Side-chain replacements in a nanobody against a DUF1858 protein

The target is a DUF1858 domain-containing protein from Thermodesulfobacteriota.

Target sequence: MDQADGFQKDPITPQMTLIDIIYRWRSTEQVFVAYEEQAGVCLRCRALFDTLAAAAEKYGLDLNRLLADLNALARISDCEKGDFP

Starting nanobody, numbered sequentially rather than by an antibody scheme: QVQLVESGGGLVQAGDSLRLSCAASGRLDDILFMGWFRQAPGKERERVASIASRGGSTDYADSVKGRFTISRDNAKRTLYLQMNTLKPEDTAVYYCAAFAYGGRFYWGQGTQVTVSS

Predicted complex (target, then binder):
């Protein structure tokens, strides 16, 4: 029935901007850094104010994998500082 | 697919240094970054430091900046955490972690660091 890791569905959606995601879950910046280094594009300088969907389309990123990566970190990061869903 | 084994923990005095090692094996192709987490008794596991698999960008928790240094040796497939100026507050089980593309964490078994005053 209930699974701890699945209790809250994904807090990060394709419609959220990179800046809002990084602000809310600081550790998610590491995901963007890794994608930038693999893809050779600066997401944080060129897409910071874009939605995830728009950024993924613009730079040919796999949106589903990006969301999975970000949400895995967001679920862990919610325990570090006083932001609780 | 990914196995992580930590070593180098121990009992030290405040002000001492320790160097933790994490031997990584298995398929590392899809690892986006690796890092160290720690968990003290009765507390949540917290991020300590991370390093990107490509390019080597690092990030640190505020509580350890300037005292801890993460690094890696790709030839040895080993991740390091140099911990200087240790404080009793650094007492915890330290875990090596690898974060894989697609949202999966791999964890080591942990190594105890105890800092006495």

All structures and outcomes here are computed predictions, not laboratory measurements.

1. Problem: What happens when the binder's Phe105, in CDR3, changes to Trp? Solution: The variant is predicted to bind more weakly than the start. Neither has a reliable pose, so contacts cannot explain the difference, and the start remains the running best.

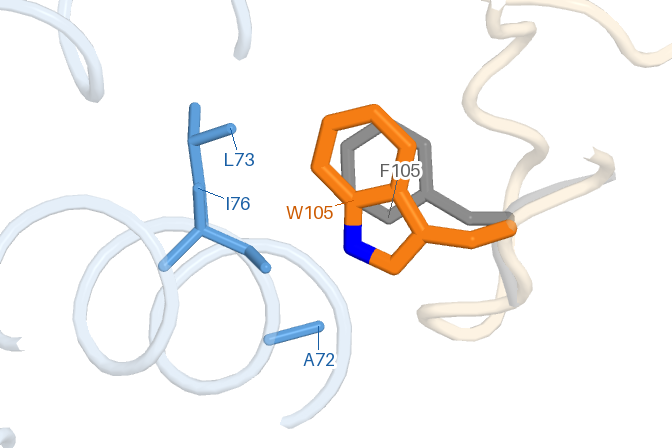
Phe105 to Trp beside target Ala72, Leu73 and Ile76, with the old side chain gray, the new one orange and target residues blue. These views use one predicted model apiece and draw its polar contacts as dashes; the description keeps to bonds found in a majority of the models.

2. Problem: How does the binder fare with Phe99 to Tyr in CDR3? Solution: The replacement is computed to be unfavorable. It adds a hydroxyl to the ring, but with both poses uncertain, that group's surroundings are unknown.

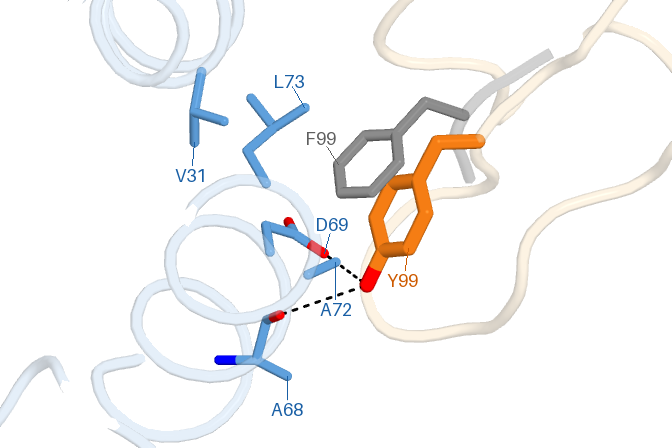
Phe99 to Tyr, with target Val31, Asp69 and Leu73 among the residues drawn.

3. Problem: What follows from Leu32 to Gln in the binder's CDR1? Solution: Weaker binding is predicted. A hydrophobic side chain becomes polar, though neither design is placed firmly enough to show why that matters.

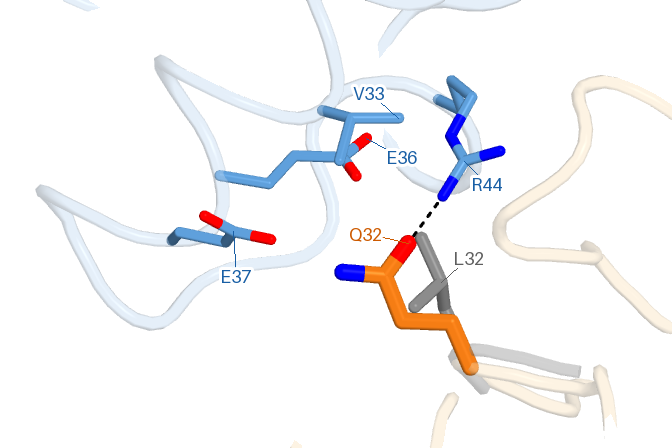
Leu32 to Gln near target Val33, Glu36, Glu37 and Arg44, with the old binder overlaid on the new pose.

4. Problem: What if the binder takes Phe99 to Tyr and Phe105 to Trp together? Solution: The pair is computed to be unfavorable, as each replacement is alone. There is still no dependable pose to interpret.

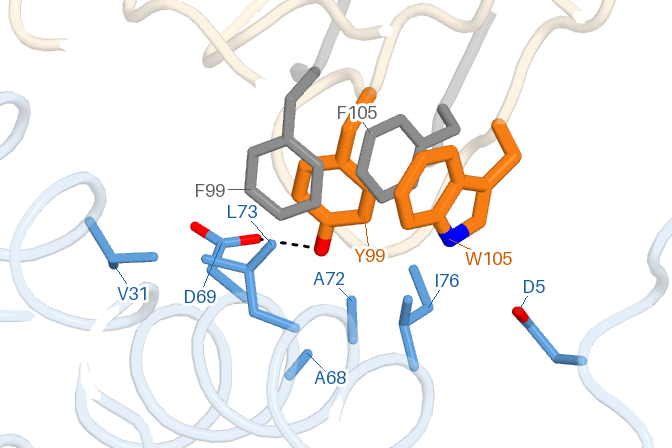
Phe99 to Tyr and Phe105 to Trp near target Val31, Asp69, Leu73 and Ile76.

5. Problem: What is the effect of Gly55 to Arg with Ser57 to Asn in the binder's CDR2? Solution: This variant is predicted to bind more weakly than the start. The pose stays unresolved, and the replacements cannot be judged separately.

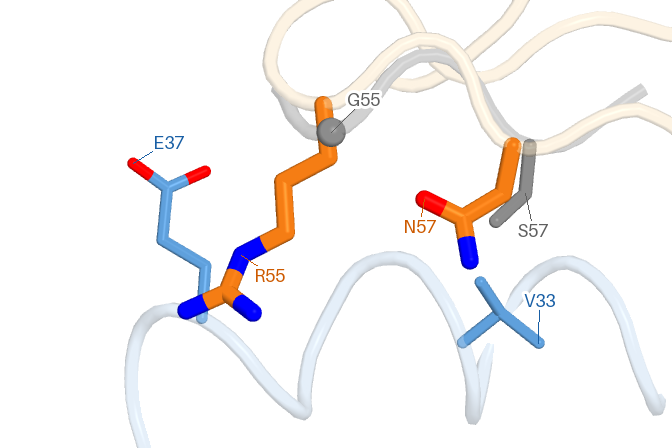
Gly55 to Arg and Ser57 to Asn beside target Val33 and Glu37.

6. Problem: How do Phe99 to Leu and Tyr101 to Asn affect the binder's CDR3? Solution: The variant is predicted to bind far more tightly and becomes the running best. A well-defined pose appears, with binder Leu99 resting against target Asp69. Binder Asn101 hydrogen-bonds to target Tyr35 and lies against target Arg65. Smaller side chains may let the loop settle onto the helical surface, but neither replacement can take sole credit.

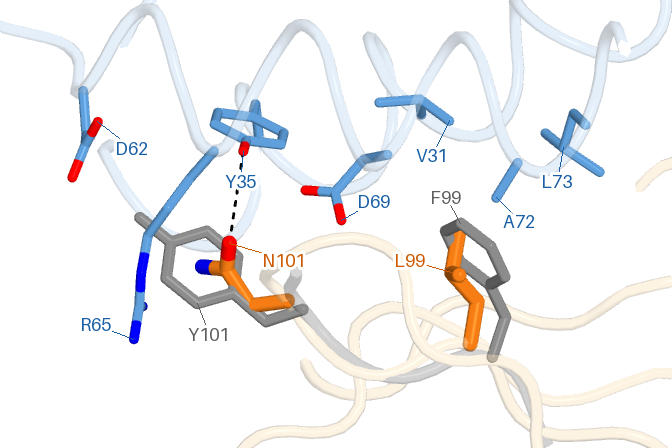
Phe99 to Leu and Tyr101 to Asn near target Tyr35, Arg65 and Asp69.

7. Problem: What happens with Ser53 to Thr in the binder's CDR2 and Leu99 to Tyr in CDR3? Solution: Much weaker binding is predicted than for the running best. Binder position 53 makes no persistent contact either way. The pose shifts, and position 99 leaves target Asp69 for target Ile19, Ile22, Leu48 and Glu29, hydrogen-bonding to the last. Binder Phe33 loses target Gln30, while binder Gly55 and Ser57 lose their hydrogen bonds to target Glu37. The ring may fit poorly in leucine's place, though Thr53 could contribute.

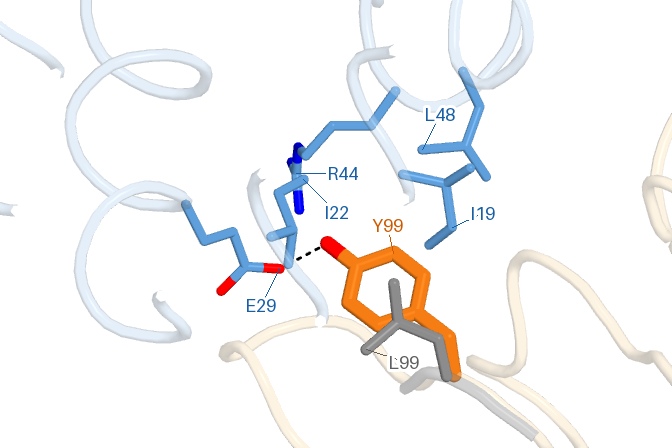
Leu99 to Tyr near target Ile19, Ile22, Glu29 and Leu48, with the old binder overlaid on the new pose.

8. Problem: What does Leu99 to Arg alone do to the binder? Solution: It is computed to be strongly unfavorable. Leucine lies against target Asp69, yet an opposite charge leaves no reliable pose. The site seems to suit a compact nonpolar group better than a long charged one.

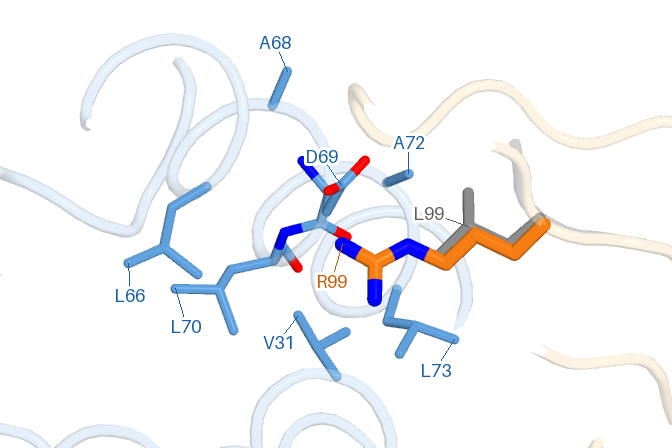
Leu99 to Arg near target Val31, Asp69 and Leu73, overlaid on the earlier pose.

9. Problem: How does Ala100 to Thr in the binder's CDR3 fare? Solution: The variant is predicted to bind far more weakly. Alanine only grazes target Asp69, and with threonine the pose becomes uncertain. That faint contact does not explain the loss; branching may disturb the loop's shape.

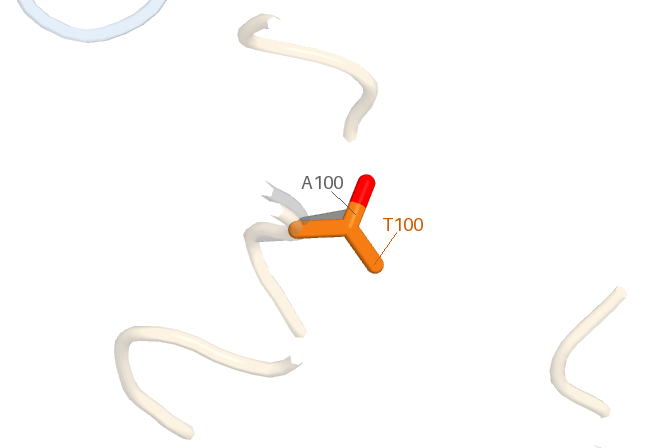
Ala100 to Thr overlaid on the earlier pose, with no target residue near enough to draw.

10. Problem: What comes of Gly55 to Lys in the binder's CDR2? Solution: Much tighter binding is predicted, making this the running best. Lysine keeps glycine's backbone hydrogen bond to target Glu37 and adds side-chain packing there. Binder Arg54 now also leans on that glutamate, and binder Ser57 gains a backbone hydrogen bond to it. A closer fit probably helps. Charge may too, but no salt bridge appears, and Arg55 with Asn57 was unfavorable in the starting design.

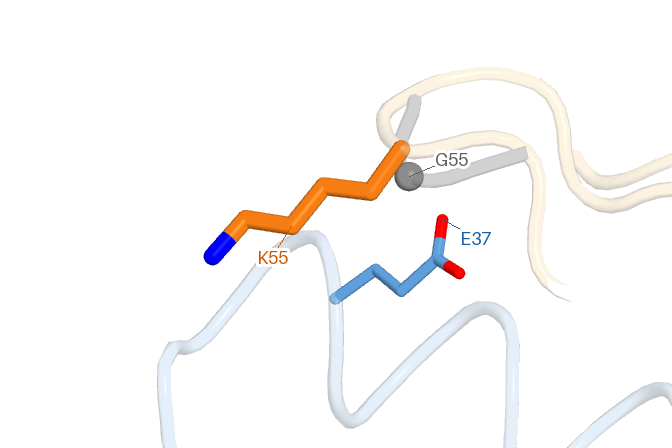
Gly55 to Lys beside target Glu37.

11. Problem: What if the binder's CDR3 takes Asn101 to Tyr and Phe105 to Trp? Solution: The pair is computed to be highly unfavorable. Binder position 101 trades hydrogen bonds to target Arg65 for packing against target Tyr35 and Arg65, and binder Asp30 loses its salt bridge to that arginine. Binder Trp105 keeps phenylalanine's contacts with target Ala72, Leu73 and Ile76, adding a hydrogen bond to the Ala72 backbone. Lost polar contacts may outweigh that gain, but tryptophan could share the blame.

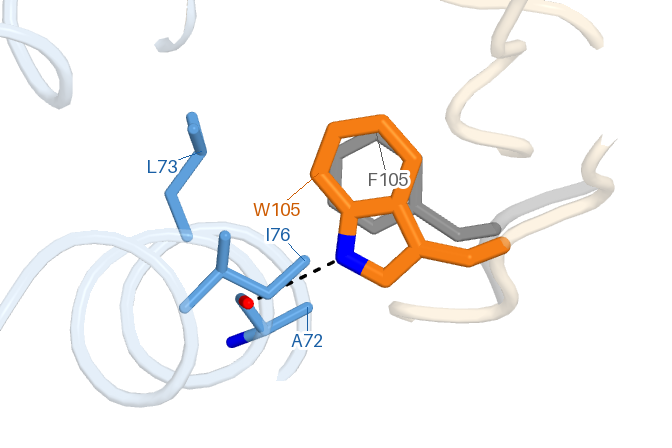
Phe105 to Trp beside target Ala72, Leu73 and Ile76.

12. Problem: How does the binder respond to Ala52 to Asn with Ser57 to Lys in CDR2? Solution: Predicted binding is far weaker, with no dependable pose. Beforehand, binder Ala52 brushes target Val33, Ala34 and Glu37, while binder Ser57 hydrogen-bonds to that glutamate through backbone and side chain. Either larger residue might crowd this spot.

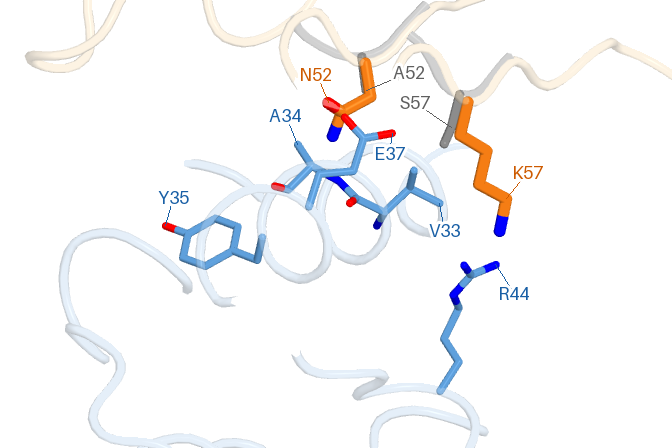
Ala52 to Asn and Ser57 to Lys near target Val33, Ala34 and Glu37, overlaid on the earlier pose.

13. Problem: What is the effect of Asp59 to Ser in the binder's CDR2? Solution: Predicted binding is essentially unchanged, so the running best stands. Aspartate sits near the like charge of target Glu29, whereas serine just skims target Gln30. Binder Glu44 gains contact with target Ser77, and binder Arg54 gains a backbone hydrogen bond to target Glu37. Any repulsion relieved seems minor.

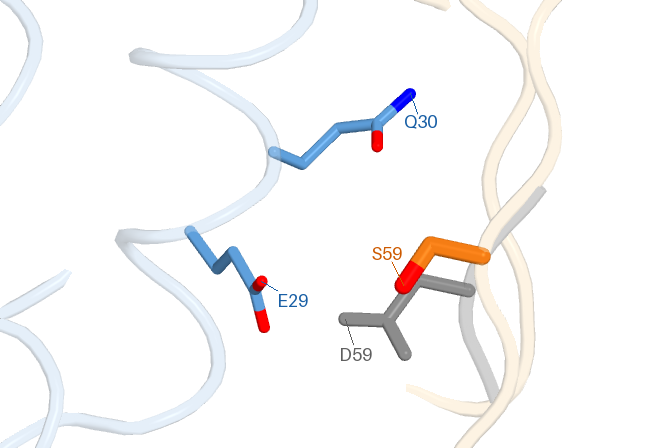
Asp59 to Ser beside target Glu29 and Gln30.

14. Problem: What follows from Asp30 to Asn in the binder's CDR1? Solution: The replacement is computed to be roughly neutral and is not kept. The salt bridge to target Arg65 disappears, and asparagine finds no lasting partner. The bridge apparently adds little, so its loss is unlikely to explain variant 11.

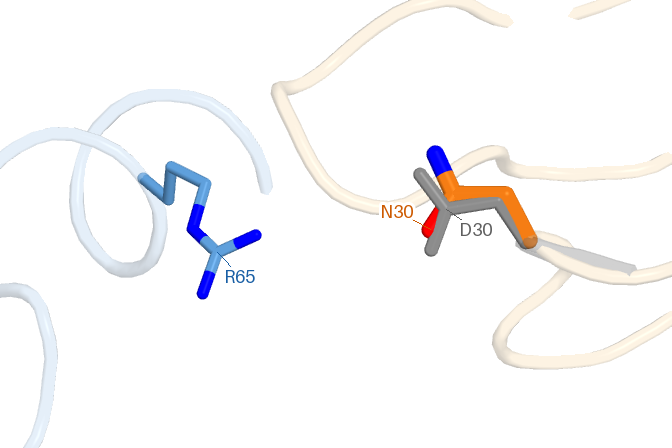
Asp30 to Asn beside target Arg65.

15. Problem: What happens with Leu32 to Tyr in the binder's CDR1 and Ser50 to Lys in CDR2? Solution: The variant is predicted to bind much more weakly. In the running best, binder Leu32 nestles against target Ala34, Tyr35 and Asp69, and binder Ser50 touches and hydrogen-bonds to target Gln30. Enlarging both leaves no trustworthy pose, perhaps through crowding at either site.

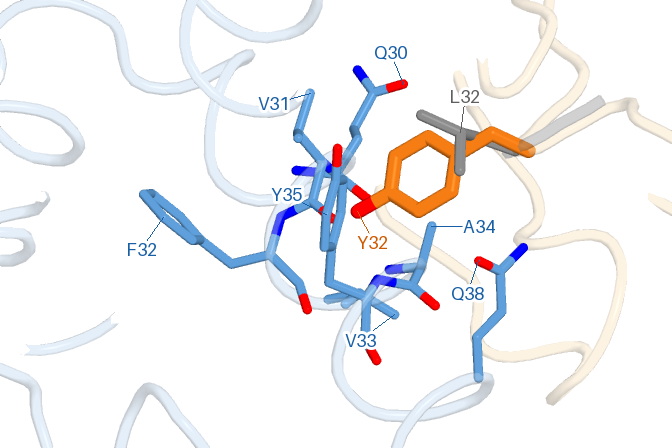
Leu32 to Tyr near target Val31, Ala34 and Tyr35, overlaid on the earlier pose.

16. Problem: How does Phe33 to Tyr in the binder's CDR1 fare? Solution: It is computed to be very unfavorable. Phenylalanine fits against target Gln30, Val31 and Leu73, whereas tyrosine leaves the pose in doubt. This largely nonpolar patch may offer a hydroxyl neither room nor a partner.

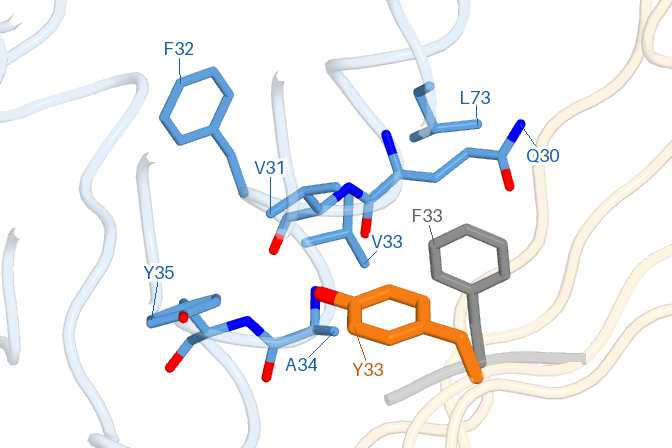
Phe33 to Tyr near target Gln30, Val31 and Leu73, overlaid on the earlier pose.

17. Problem: What does Ala52 to Ser do in the binder's CDR2? Solution: The variant is predicted to bind more tightly and becomes the running best. Alanine lightly touches target Val33, Ala34 and Glu37; serine hydrogen-bonds to the glutamate, although binder Ser57 gives up its backbone bond there. A hydroxyl seems to suit this site by reaching the acid with little added bulk.

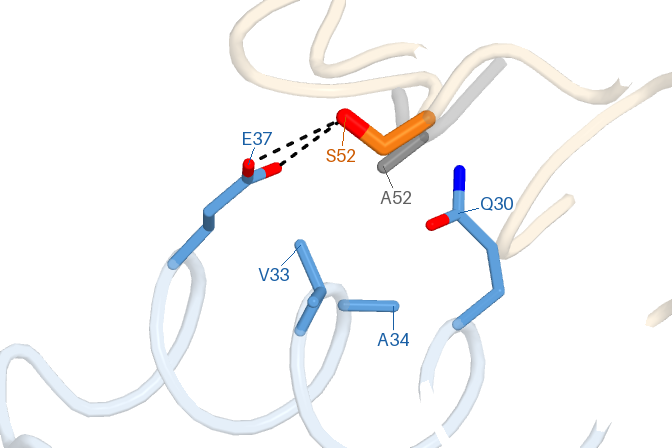
Ala52 to Ser beside target Gln30, Val33, Ala34 and Glu37.

18. Problem: What comes of Gly102 to Asn in the binder's CDR3? Solution: Far weaker binding is predicted. Glycine's backbone hydrogen-bonds to target Asp69, and asparagine leaves no reliable pose. The loop may need glycine's small size or backbone freedom to approach the helix.

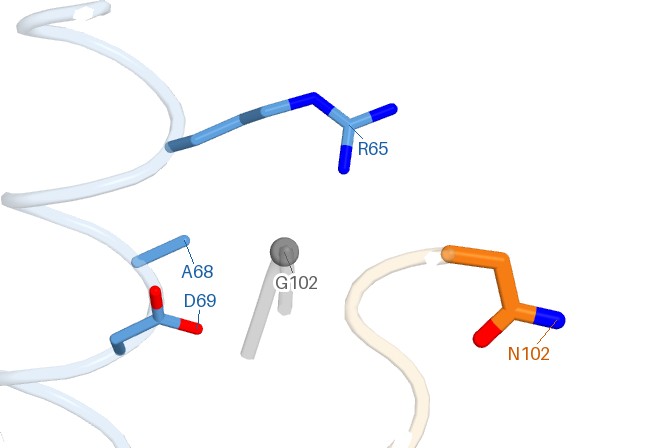
Gly102 to Asn near target Arg65, Ala68 and Asp69, overlaid on the earlier pose.

The best design overall is variant 17, carrying Ala52 to Ser, Gly55 to Lys, Phe99 to Leu and Tyr101 to Asn. Its modelled interface is well defined, and it is predicted to bind far more tightly than the start.

Final sequence: QVQLVESGGGLVQAGDSLRLSCAASGRLDDILFMGWFRQAPGKERERVASISSRKGSTDYADSVKGRFTISRDNAKRTLYLQMNTLKPEDTAVYYCAALANGGRFYWGQGTQVTVSS

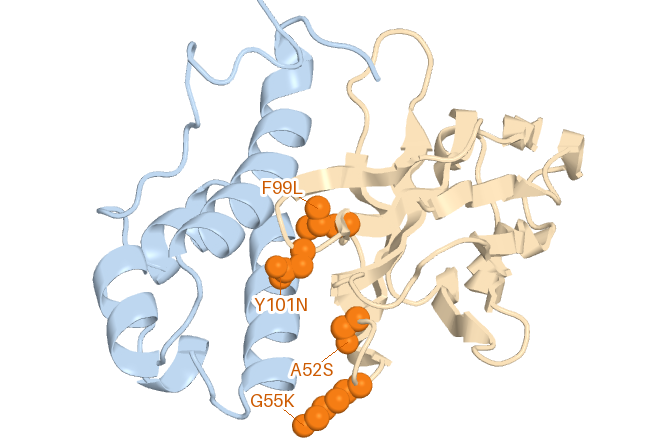
The final complex, with the target pale blue, the binder pale orange and side chains that differ from the start as orange spheres.

Against this target, the predictions favor a compact CDR3: binder Leu99 against target Asp69, binder Gly102 and Gly103 hydrogen-bonding to that acid through their backbones, and binder Asn101 bonding to target Tyr35 and Arg65. In CDR2, they favor small hydroxyl side chains, with binder Ser50 at target Gln30 and binder Ser52 and Ser57 at target Glu37, which binder Arg54 and Lys55 also cover.

Hydrophobic side chains carry much of the remaining modelled interface. Binder Leu32 meets target Ala34 and Tyr35, binder Phe33 meets target Val31 and Leu73, and binder Phe105 joins framework Phe37 and Trp107 around target Ile76.

The predictions argue against Arg99, Thr100, Asn102 and Tyr33 in the binder and, less conclusively, against Tyr99, Tyr101, Trp105 or added bulk at binder positions 32, 50 and 57. The charges at binder positions 30 and 59 appear to matter little.